The starting design is a nanobody (VHH) of 117 residues, modelled against an MmcQ/YjbR family DNA-binding protein from Actinomycetota.

Target sequence: MRARELRALCLEFNAAVEEFPFGPETSVFKVLGKMFALSALDGTPLTVNLKCDPDDAIRLREEHPAIAPGYHMNKRHWNTVTVGELPDRMVRELVEDSYDLVVAGLPRAERLRLDRG

Starting design: EVQLVESGGGLVQTGGSLRLSCTASGSLADFYAMGWYRQVPGTQYELVAGIDSGLSAKYEDSVKGRFTISRDNAKNTLYLQMNSLKPEDTGMYYCAGLNMVLSVLSWGQGTQVTVSS

Co-folded model of the target and the binder:
């Protein structure tokens, strides 16, 4: 999966937006004010930082060299994924899981807005 | 909950210096990227300086060479050293950061910088 495909994937989710709070080099993907993915899309190798259930994060890191504790971030809840070292289907599932985890943590009223839109 | 608190603002003459500080109620290590925004009355917020977790710093063109951002995780403090101040630097300065624990962009309350001619 290349940077353009990764960006498109992150933006496919309902109400997903891309922001650059600290400049164009780092894309921050949000849903209703909460971050679910961060990437330096011009980086080599291409990586994406994704939110993950803490128990799943430990298991994934043990099973996949491409999945590491979040670099300079909350390692309990964030993984750094080297995108080119995983099947595209697995990257899609990891991004979707991050989005779903963030949505599940939203207040009920905000979750209902996503259902309507 | 993590709060950001700014200090070090004040009134200074053209050509003077100020050092802004920003402390977090939690750990500064919880922030992936941090920076200083300013708002001149009647304008939009602008990113003045940013620093990522790898300590790479970026500056708005009009402050480049005059301002220095630094991040000291051991002291739990973000700094902005402002030299050669001009009247156009007058504004409310906000510390901001990508809080990876809360998955949000966190903001401080702001500190006023006033540069007299």
């Amino acid at each position: 999966m290349r940077a353009r495909e990764l960006r498109a994937l992150c933006l496919e989710f309902n109400a997903a937006v891309e922001e650059f709070p600290f400049g164009p080099e780092t894309s921050v993907f949000k849903v209703l004010g909460k971050m679910f993915a961060l990437s330096a899309l011009d980086g080599t190798p291409l990586t994406v930082n994704l939110k993950c259930d803490p128990d799943d994060a430990i298991r994934l890191r043990e099973e996949h060299p491409a999945i590491a504790p979040g670099y300079h971030m909350n390692k309990r809840h964030w993984n750094t994924v080297t995108v080119g070292e995983l099947p595209d289907r697995m990257v899609r599932e990891l991004v979707e899981d991050s989005y779903d985890l963030v949505v599940a943590g939203l207040p009920r009223a905000e979750r209902l807005r996503l259902d309507r839109g | 909950e993590v709060q950001l608190v700014e200090s070090g603002g004040g009134l200074v003459q053209t050509g003077g210096s100020l050092r802004l500080s920003c402390t977090a109620s939690g750990s500064l290590a919880d922030f992936y990227a941090m920076g200083w925004y300013r708002q001149v009355p009647g304008t939009q917020y602008e990113l003045v300086a940013g620093i990522d977790s790898g300590l790479s710093a970026k500056y708005e063109d009009s402050v480049k060479g005059r301002f220095t951002i630094s991040r000291d995780n051991a002291k739990n403090t973000l700094y902005l050293q402002m030299n050669s101040l001009k009247p156009e630097d007058t504004g409310m300065y906000y510390c901001a950061g990508l809080n990876m624990v809360l998955s949000v962009l966190s903001w401080g309350q702001g500190t006023q910088v006033t540069v007299s001619s």

Numbering is sequential along each chain, rather than by an antibody scheme. The binder's CDR3 lies along the target's Lys34 and Met35, making backbone hydrogen bonds with both and with Trp78. The binder's Ala33, Leu47, Leu98 and Leu105 gather around target Phe22, while CDR1 and CDR2 reach target Met73, His72 and Glu25. All structures and binding outcomes here are computed predictions, not measurements. Each new design is made from the best so far, the working design, and compared with it.

## Design 1

Ala33Phe, Ser53Thr and Leu105Thr replace binder residues resting on target Phe22, His72 and the Pro21–Phe22 pair, respectively. Predicted affinity falls sharply. No reliable pose emerges; phenylalanine may crowd Phe22, or threonine may cover it poorly.

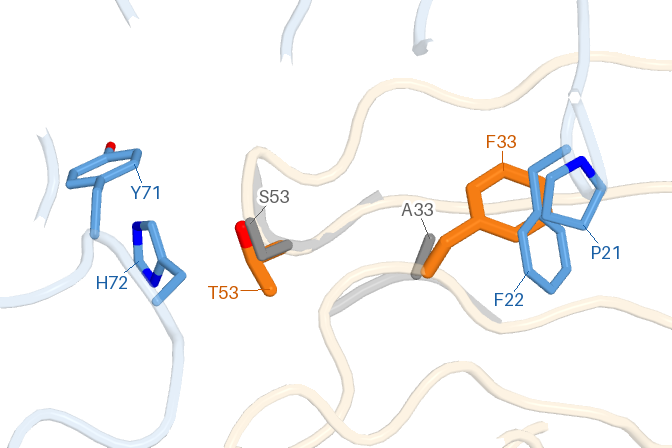
Ser53Thr and Ala33Phe, overlaid on the earlier pose near target Phe22 and His72, with old side chains gray, new ones orange and target residues blue. In every panel, a dashed line is a polar contact in that particular model; the discussion ignores those that don't recur across predictions.

## Design 2

Tyr32Asn changes a contact with target Leu38 and Met73, Gly35Ala a residue grazing Phe22, and Leu98Arg a contact with Pro21, Phe22 and Met35. The variant is predicted to be strongly affinity-lowering. Its placement is uncertain, but polar side chains plausibly suit these nonpolar partners badly.

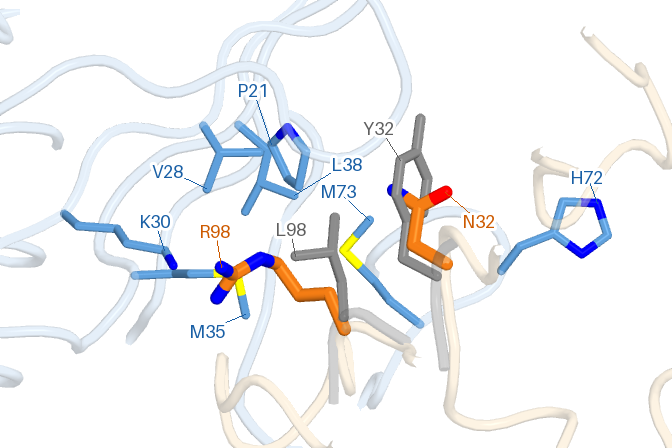
Leu98Arg and Tyr32Asn, overlaid near target Met35, Leu38 and Met73.

## Design 3

Ser103Asn alters a CDR3 residue that packs against target Lys34 and Met35 and hydrogen-bonds to Lys51 and the Met35 backbone. Computed affinity turns out lower. The model gives no dependable pose, though serine's small size may matter so close to the target strand.

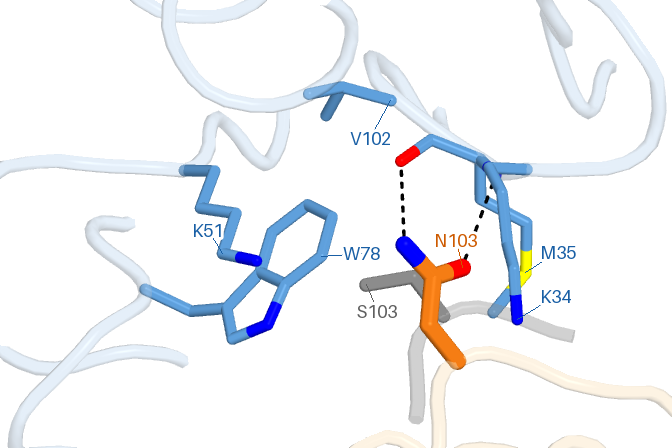
Ser103Asn beside target Lys34, Met35 and Lys51.

## Design 4

Ala29Leu and Gly50Gln enlarge residues that skim target His72 and Phe22, and Val104Ile enlarges one lying against Lys34. The predicted verdict is a severely impaired binder. With no settled pose, crowding is only a possible cause.

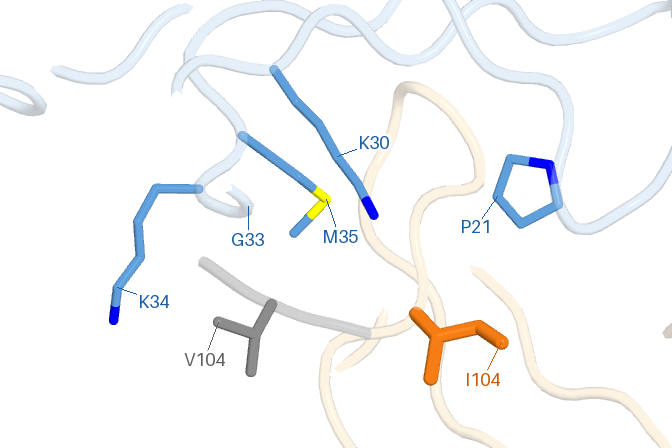
Val104Ile, overlaid near target Lys30 and Lys34.

## Design 5

Leu102Trp changes a residue whose backbone hydrogen-bonds to target Lys34. The prediction marks it as affinity-reducing. The new contacts are unresolved, but a bulky indole may disturb the loop conformation that supports this bond.

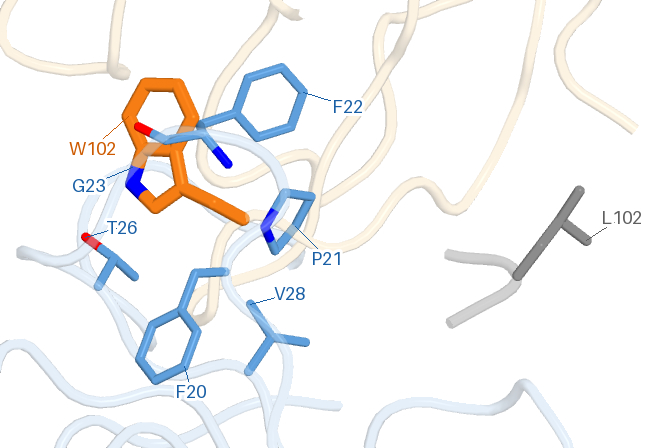
Leu102Trp, overlaid near target Pro21, Phe22 and Val28.

## Design 6

Ser53Phe and Ser103Tyr put rings in place of the serines facing target His72 and the Lys34–Met35 strand. Modelled affinity drops. The complex is not reliably placed, and either ring could be too large.

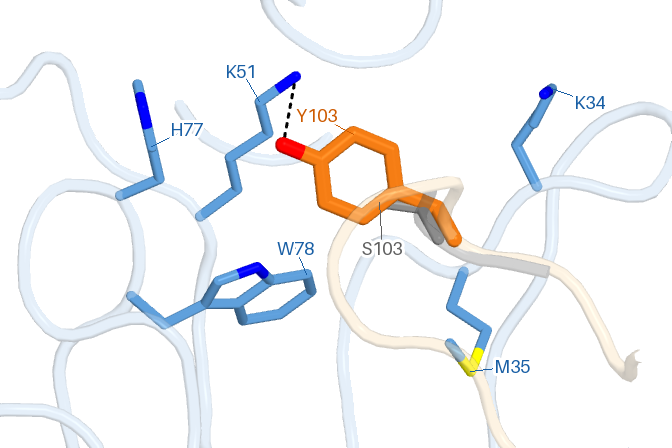
Ser103Tyr beside target Lys34, Met35 and Lys51.

## Design 7

Lys58His replaces the CDR2 lysine that forms a salt bridge with target Glu25. The variant is predicted to be affinity-enhancing. His58 packs against target Gly23 and Pro24, and the binder's Ala96 now meets Phe22. A compact ring lying on this loop may be worth more than a flexible, probably exposed ion pair. This becomes the working design.

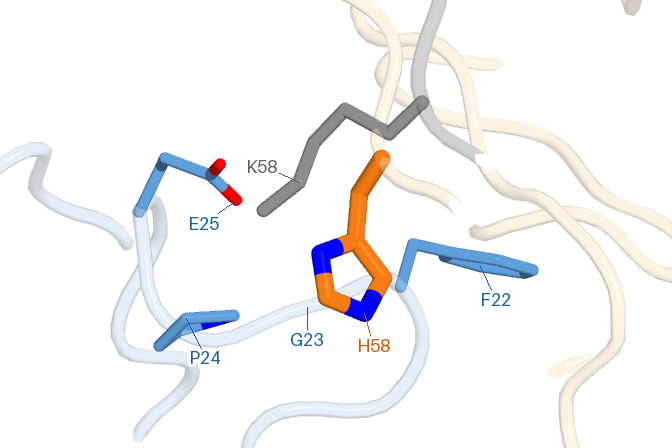
Lys58His beside target Gly23, Pro24 and Glu25.

## Design 8

Gly50Asp sits at the edge of target Phe22, Ser103Lys replaces the hydrogen-bond partner of Lys51, and Val104Leu alters a contact with Lys34. Predicted affinity turns out much lower. No trustworthy pose results; a lysine among target lysines and a carboxylate beside a phenyl ring are both suspects.

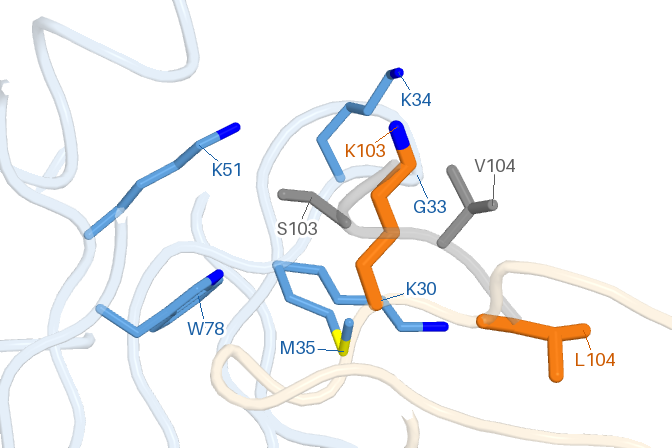
Ser103Lys and Val104Leu, overlaid near target Lys34 and Lys51.

## Design 9

His58Ile exchanges the ring resting on target Gly23 and Pro24 for a branched aliphatic group. The computed verdict is a greatly impaired binder. Although the pose is unresolved, this single mutation suggests that histidine's flat shape or polarity matters more than hydrophobicity.

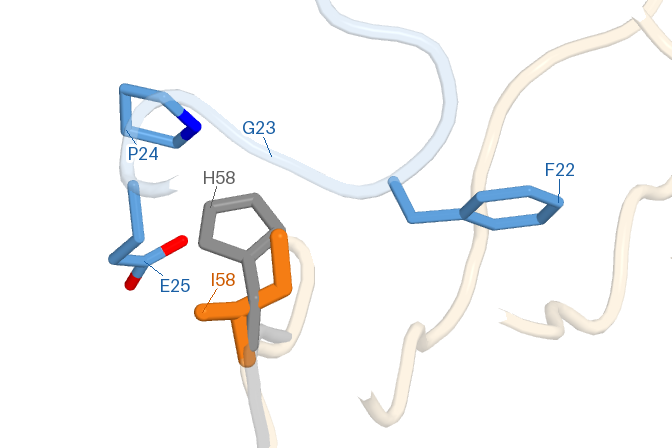
His58Ile, overlaid near target Gly23 and Pro24.

## Design 10

Val101Asp changes a residue now only brushing target Asn74, and Leu102Tyr the one whose backbone bonds to Lys34. The pair is predicted to be strongly affinity-reducing. Without a credible pose the cause stays open, though an aromatic residue again occupies position 102.

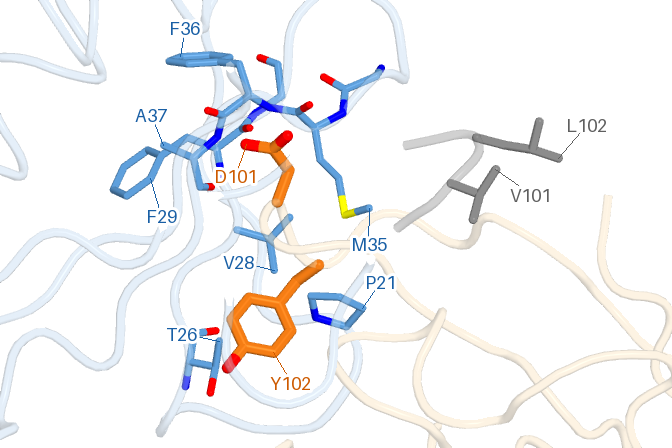
Leu102Tyr and Val101Asp, overlaid near target Val28, Lys34 and Met35.

## Design 11

Ser53Asn alters the contact with target His72, and Gly97Lys a CDR3 glycine just within reach of Phe22. Expected affinity falls steeply. The binder finds no definite placement, perhaps because a long, charged side chain cannot fit near the ring.

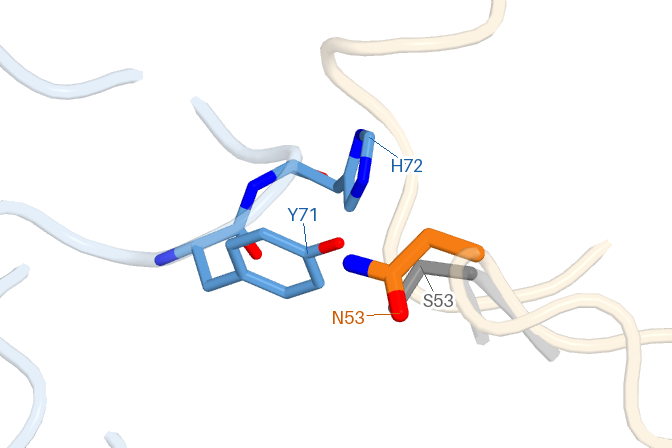
Ser53Asn, overlaid near target Tyr71 and His72.

## Design 12

Ala33Leu and Gly50Phe add bulk at residues that touch or graze target Phe22, while Ser103Arg replaces the serine bonded to Met35 and Lys51. The variant is modelled as heavily affinity-lowering. Its contacts are uncertain; crowding at Phe22 or repulsion from the target lysines could be responsible.

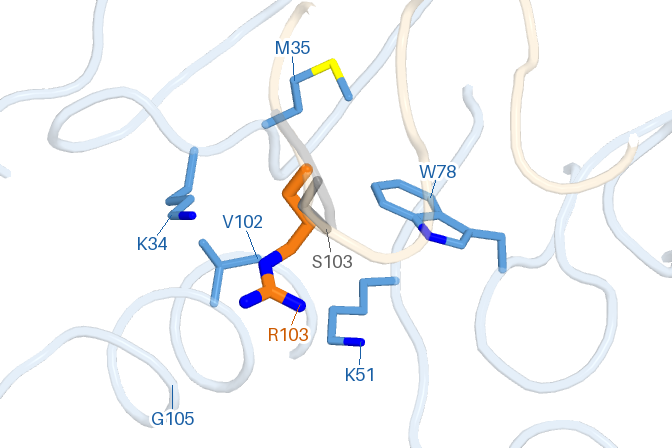
Ser103Arg beside target Lys34, Met35 and Lys51.

## Design 13

Ala29Val and Asn99Ser alter residues in marginal contact with target His72 and Met73, and with Met35, respectively. Computed affinity turns out far lower. No firm pose is obtained, and such slight contacts do not explain the loss.

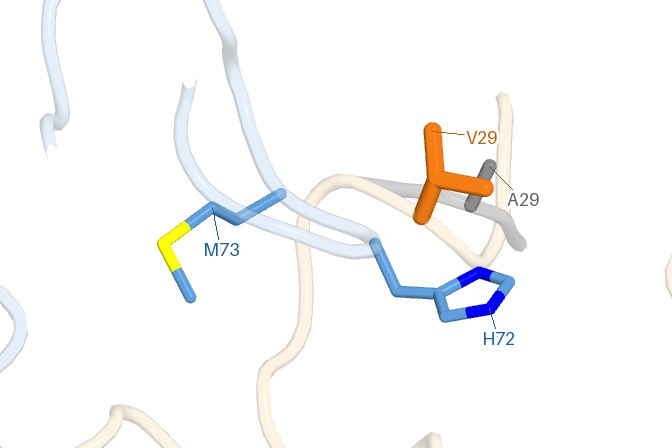
Ala29Val, overlaid near target His72 and Met73.

## Design 14

Ser53Ala, Asn99Asp and Val104Asp change residues that respectively rest on target His72, graze Met35 and lie against Lys34. The predicted verdict is an improved binder. Ala53 and Asp99 keep their predecessors' contacts, while Asp104 forms a salt bridge with target Lys30. The binder's Tyr32 gains target Thr26 and its Ser103 regains Lys34, although its Leu98 leaves Pro21. Negative charge plausibly suits this lysine-rich patch, but no mutation is tested alone. All three enter the working design.

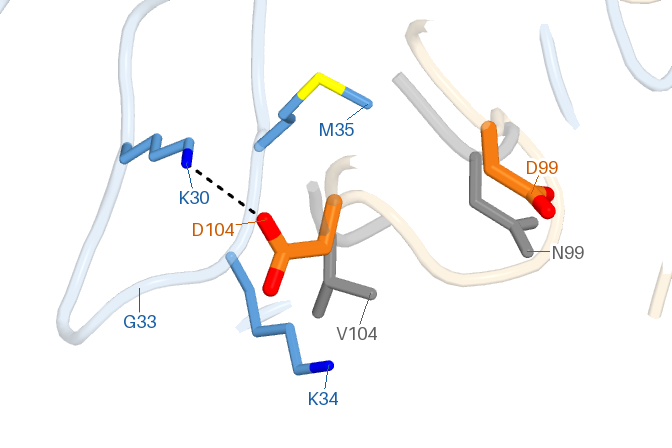
Val104Asp and Asn99Asp near target Lys30, Lys34 and Met35.

## Design 15

Tyr32Arg replaces a ring touching target Thr26, Leu38 and Met73, Gly50Leu a glycine skirting Phe22, and Leu98Gly a side chain against Phe22, Val28 and Met35. The set is predicted to be sharply affinity-reducing. The pose is indeterminate, but losing two large packing groups probably hollows out the interface.

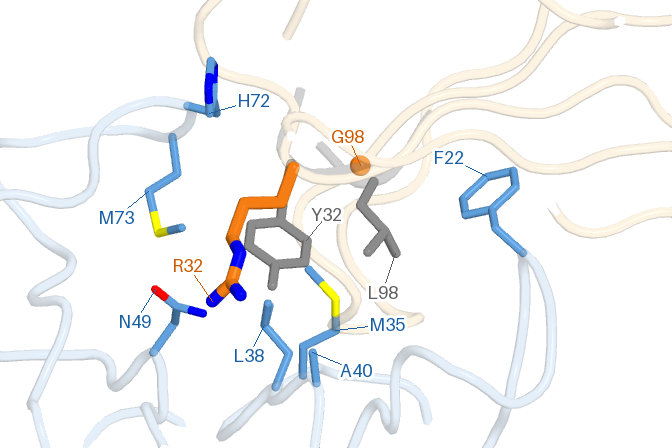
Tyr32Arg and Leu98Gly, overlaid near target Phe22, Met35 and Met73.

## Design 16

Ala53Leu enlarges the contact with target His72, and Ser103Asn revisits the serine lying along Lys34 and Met35. Predicted affinity falls. Leu53 reaches target Tyr71 as well as His72, while Asn103 trades packing on Met35 for an extra hydrogen bond to its backbone. The added contacts do not account for the decline, which agrees with the earlier result for Ser103Asn alone.

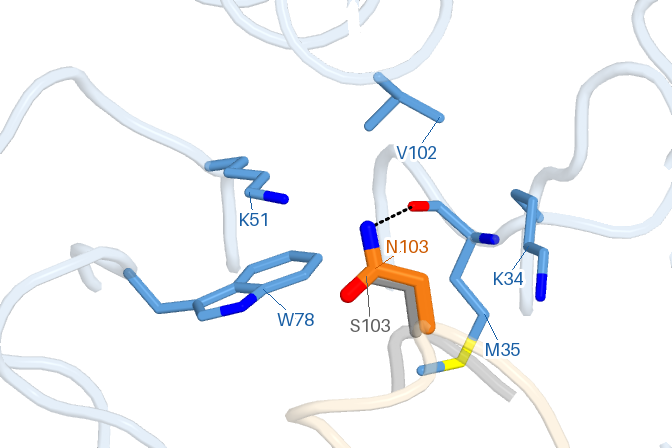
Ser103Asn near target Lys34, Met35 and Trp78.

## Design 17

Leu102Trp and Leu105Phe replace the leucines that bond to target Lys34 and cover Pro21 and Phe22, respectively. The variant is computed to be strongly affinity-lowering. Phe105 retains both partners, but Trp102 loses the backbone bond. The binder's Asp104 switches from target Lys30 to Lys34, and its Tyr37 no longer packs on Phe22, suggesting that the larger rings displace CDR3.

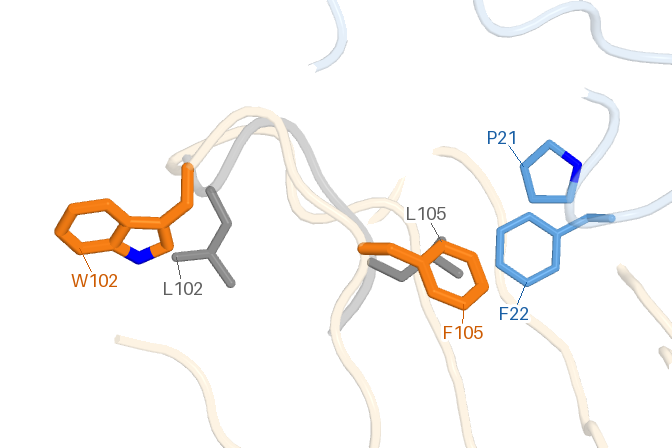
Leu105Phe and Leu102Trp near target Pro21 and Phe22.

## Design 18

Gly35Glu changes a glycine bordering target Phe22, and Leu98Gln the leucine against Phe22, Val28 and Met35. Modelled affinity turns out much lower. No convincing pose is found; burying polar groups against this hydrophobic surface is probably costly.

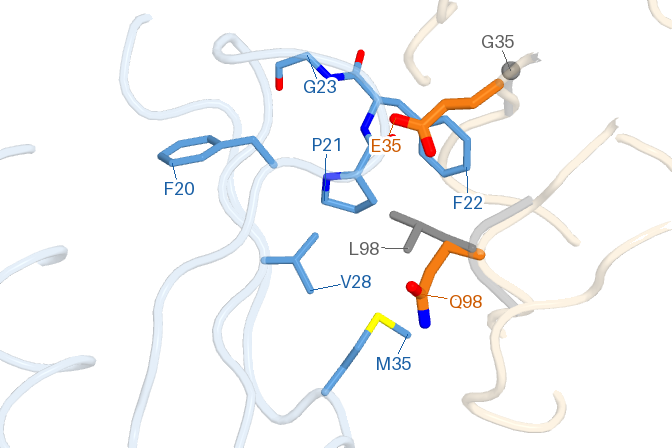
Leu98Gln and Gly35Glu, overlaid near target Phe22, Val28 and Met35.

## Design 19

Phe31Ala trims a CDR1 residue that scarcely meets target His72, and Ala33Met lengthens one resting on Phe22. The predicted verdict is an improved binder. Met33 spans target Phe22 and Thr26, and the binder's Asp30 now packs against and hydrogen-bonds to His72. The binder's Tyr32, Tyr37 and Leu98 give up packing on target Thr26, Phe22 and Val28, respectively. Flexible methionine may fill a gap, or removing the ring may let CDR1 settle; the effects cannot be separated. Both mutations are kept.

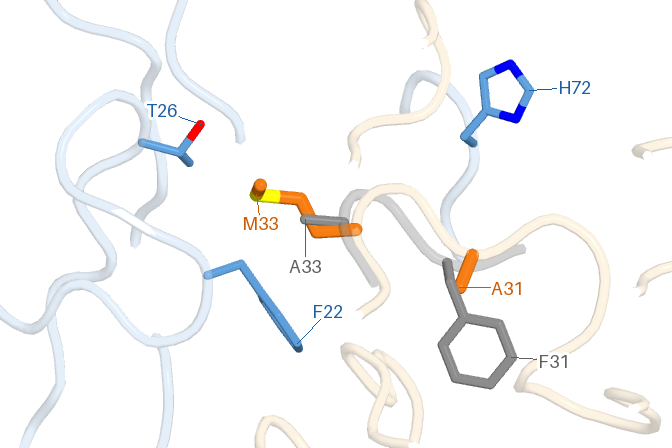
Ala33Met and Phe31Ala near target Phe22, Thr26 and His72.

## The final design

Design 19 is the best overall, carrying Phe31Ala, Ala33Met, Ser53Ala, Lys58His, Asn99Asp and Val104Asp. Its interface is modelled with confidence, and its predicted binding is far better than that of the starting design.

Final sequence: EVQLVESGGGLVQTGGSLRLSCTASGSLADAYMMGWYRQVPGTQYELVAGIDAGLSAHYEDSVKGRFTISRDNAKNTLYLQMNSLKPEDTGMYYCAGLDMVLSDLSWGQGTQVTVSS

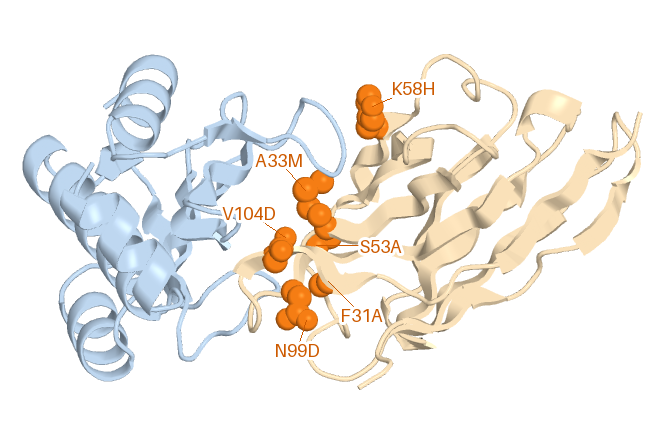
The final complex, with the target pale blue, the binder pale orange and side chains that differ from the start as orange spheres.

The predictions favor a nonpolar enclosure for target Phe22, built from the binder's Met33, Leu47, Ala96, Leu98 and Leu105, with His58 against the adjoining Gly23 and Pro24. Along the target's Lys34–Met35 strand, they favor Leu102 and a small Ser103 making backbone bonds, with an acidic residue at 104 facing Lys30. The binder's Met100, never varied, covers target Met35, Met73 and Trp78, while its Asp30, Tyr32 and Ala53 hold the region around target His72.

The predictions disfavor aromatic residues at binder position 102, larger or basic residues at 103, and isoleucine at 58. Designs that replace Tyr32 or Leu98, or add side chains at glycines 35, 50 or 97, also fare badly, although these mutations always come in combination, so the case against each is less certain.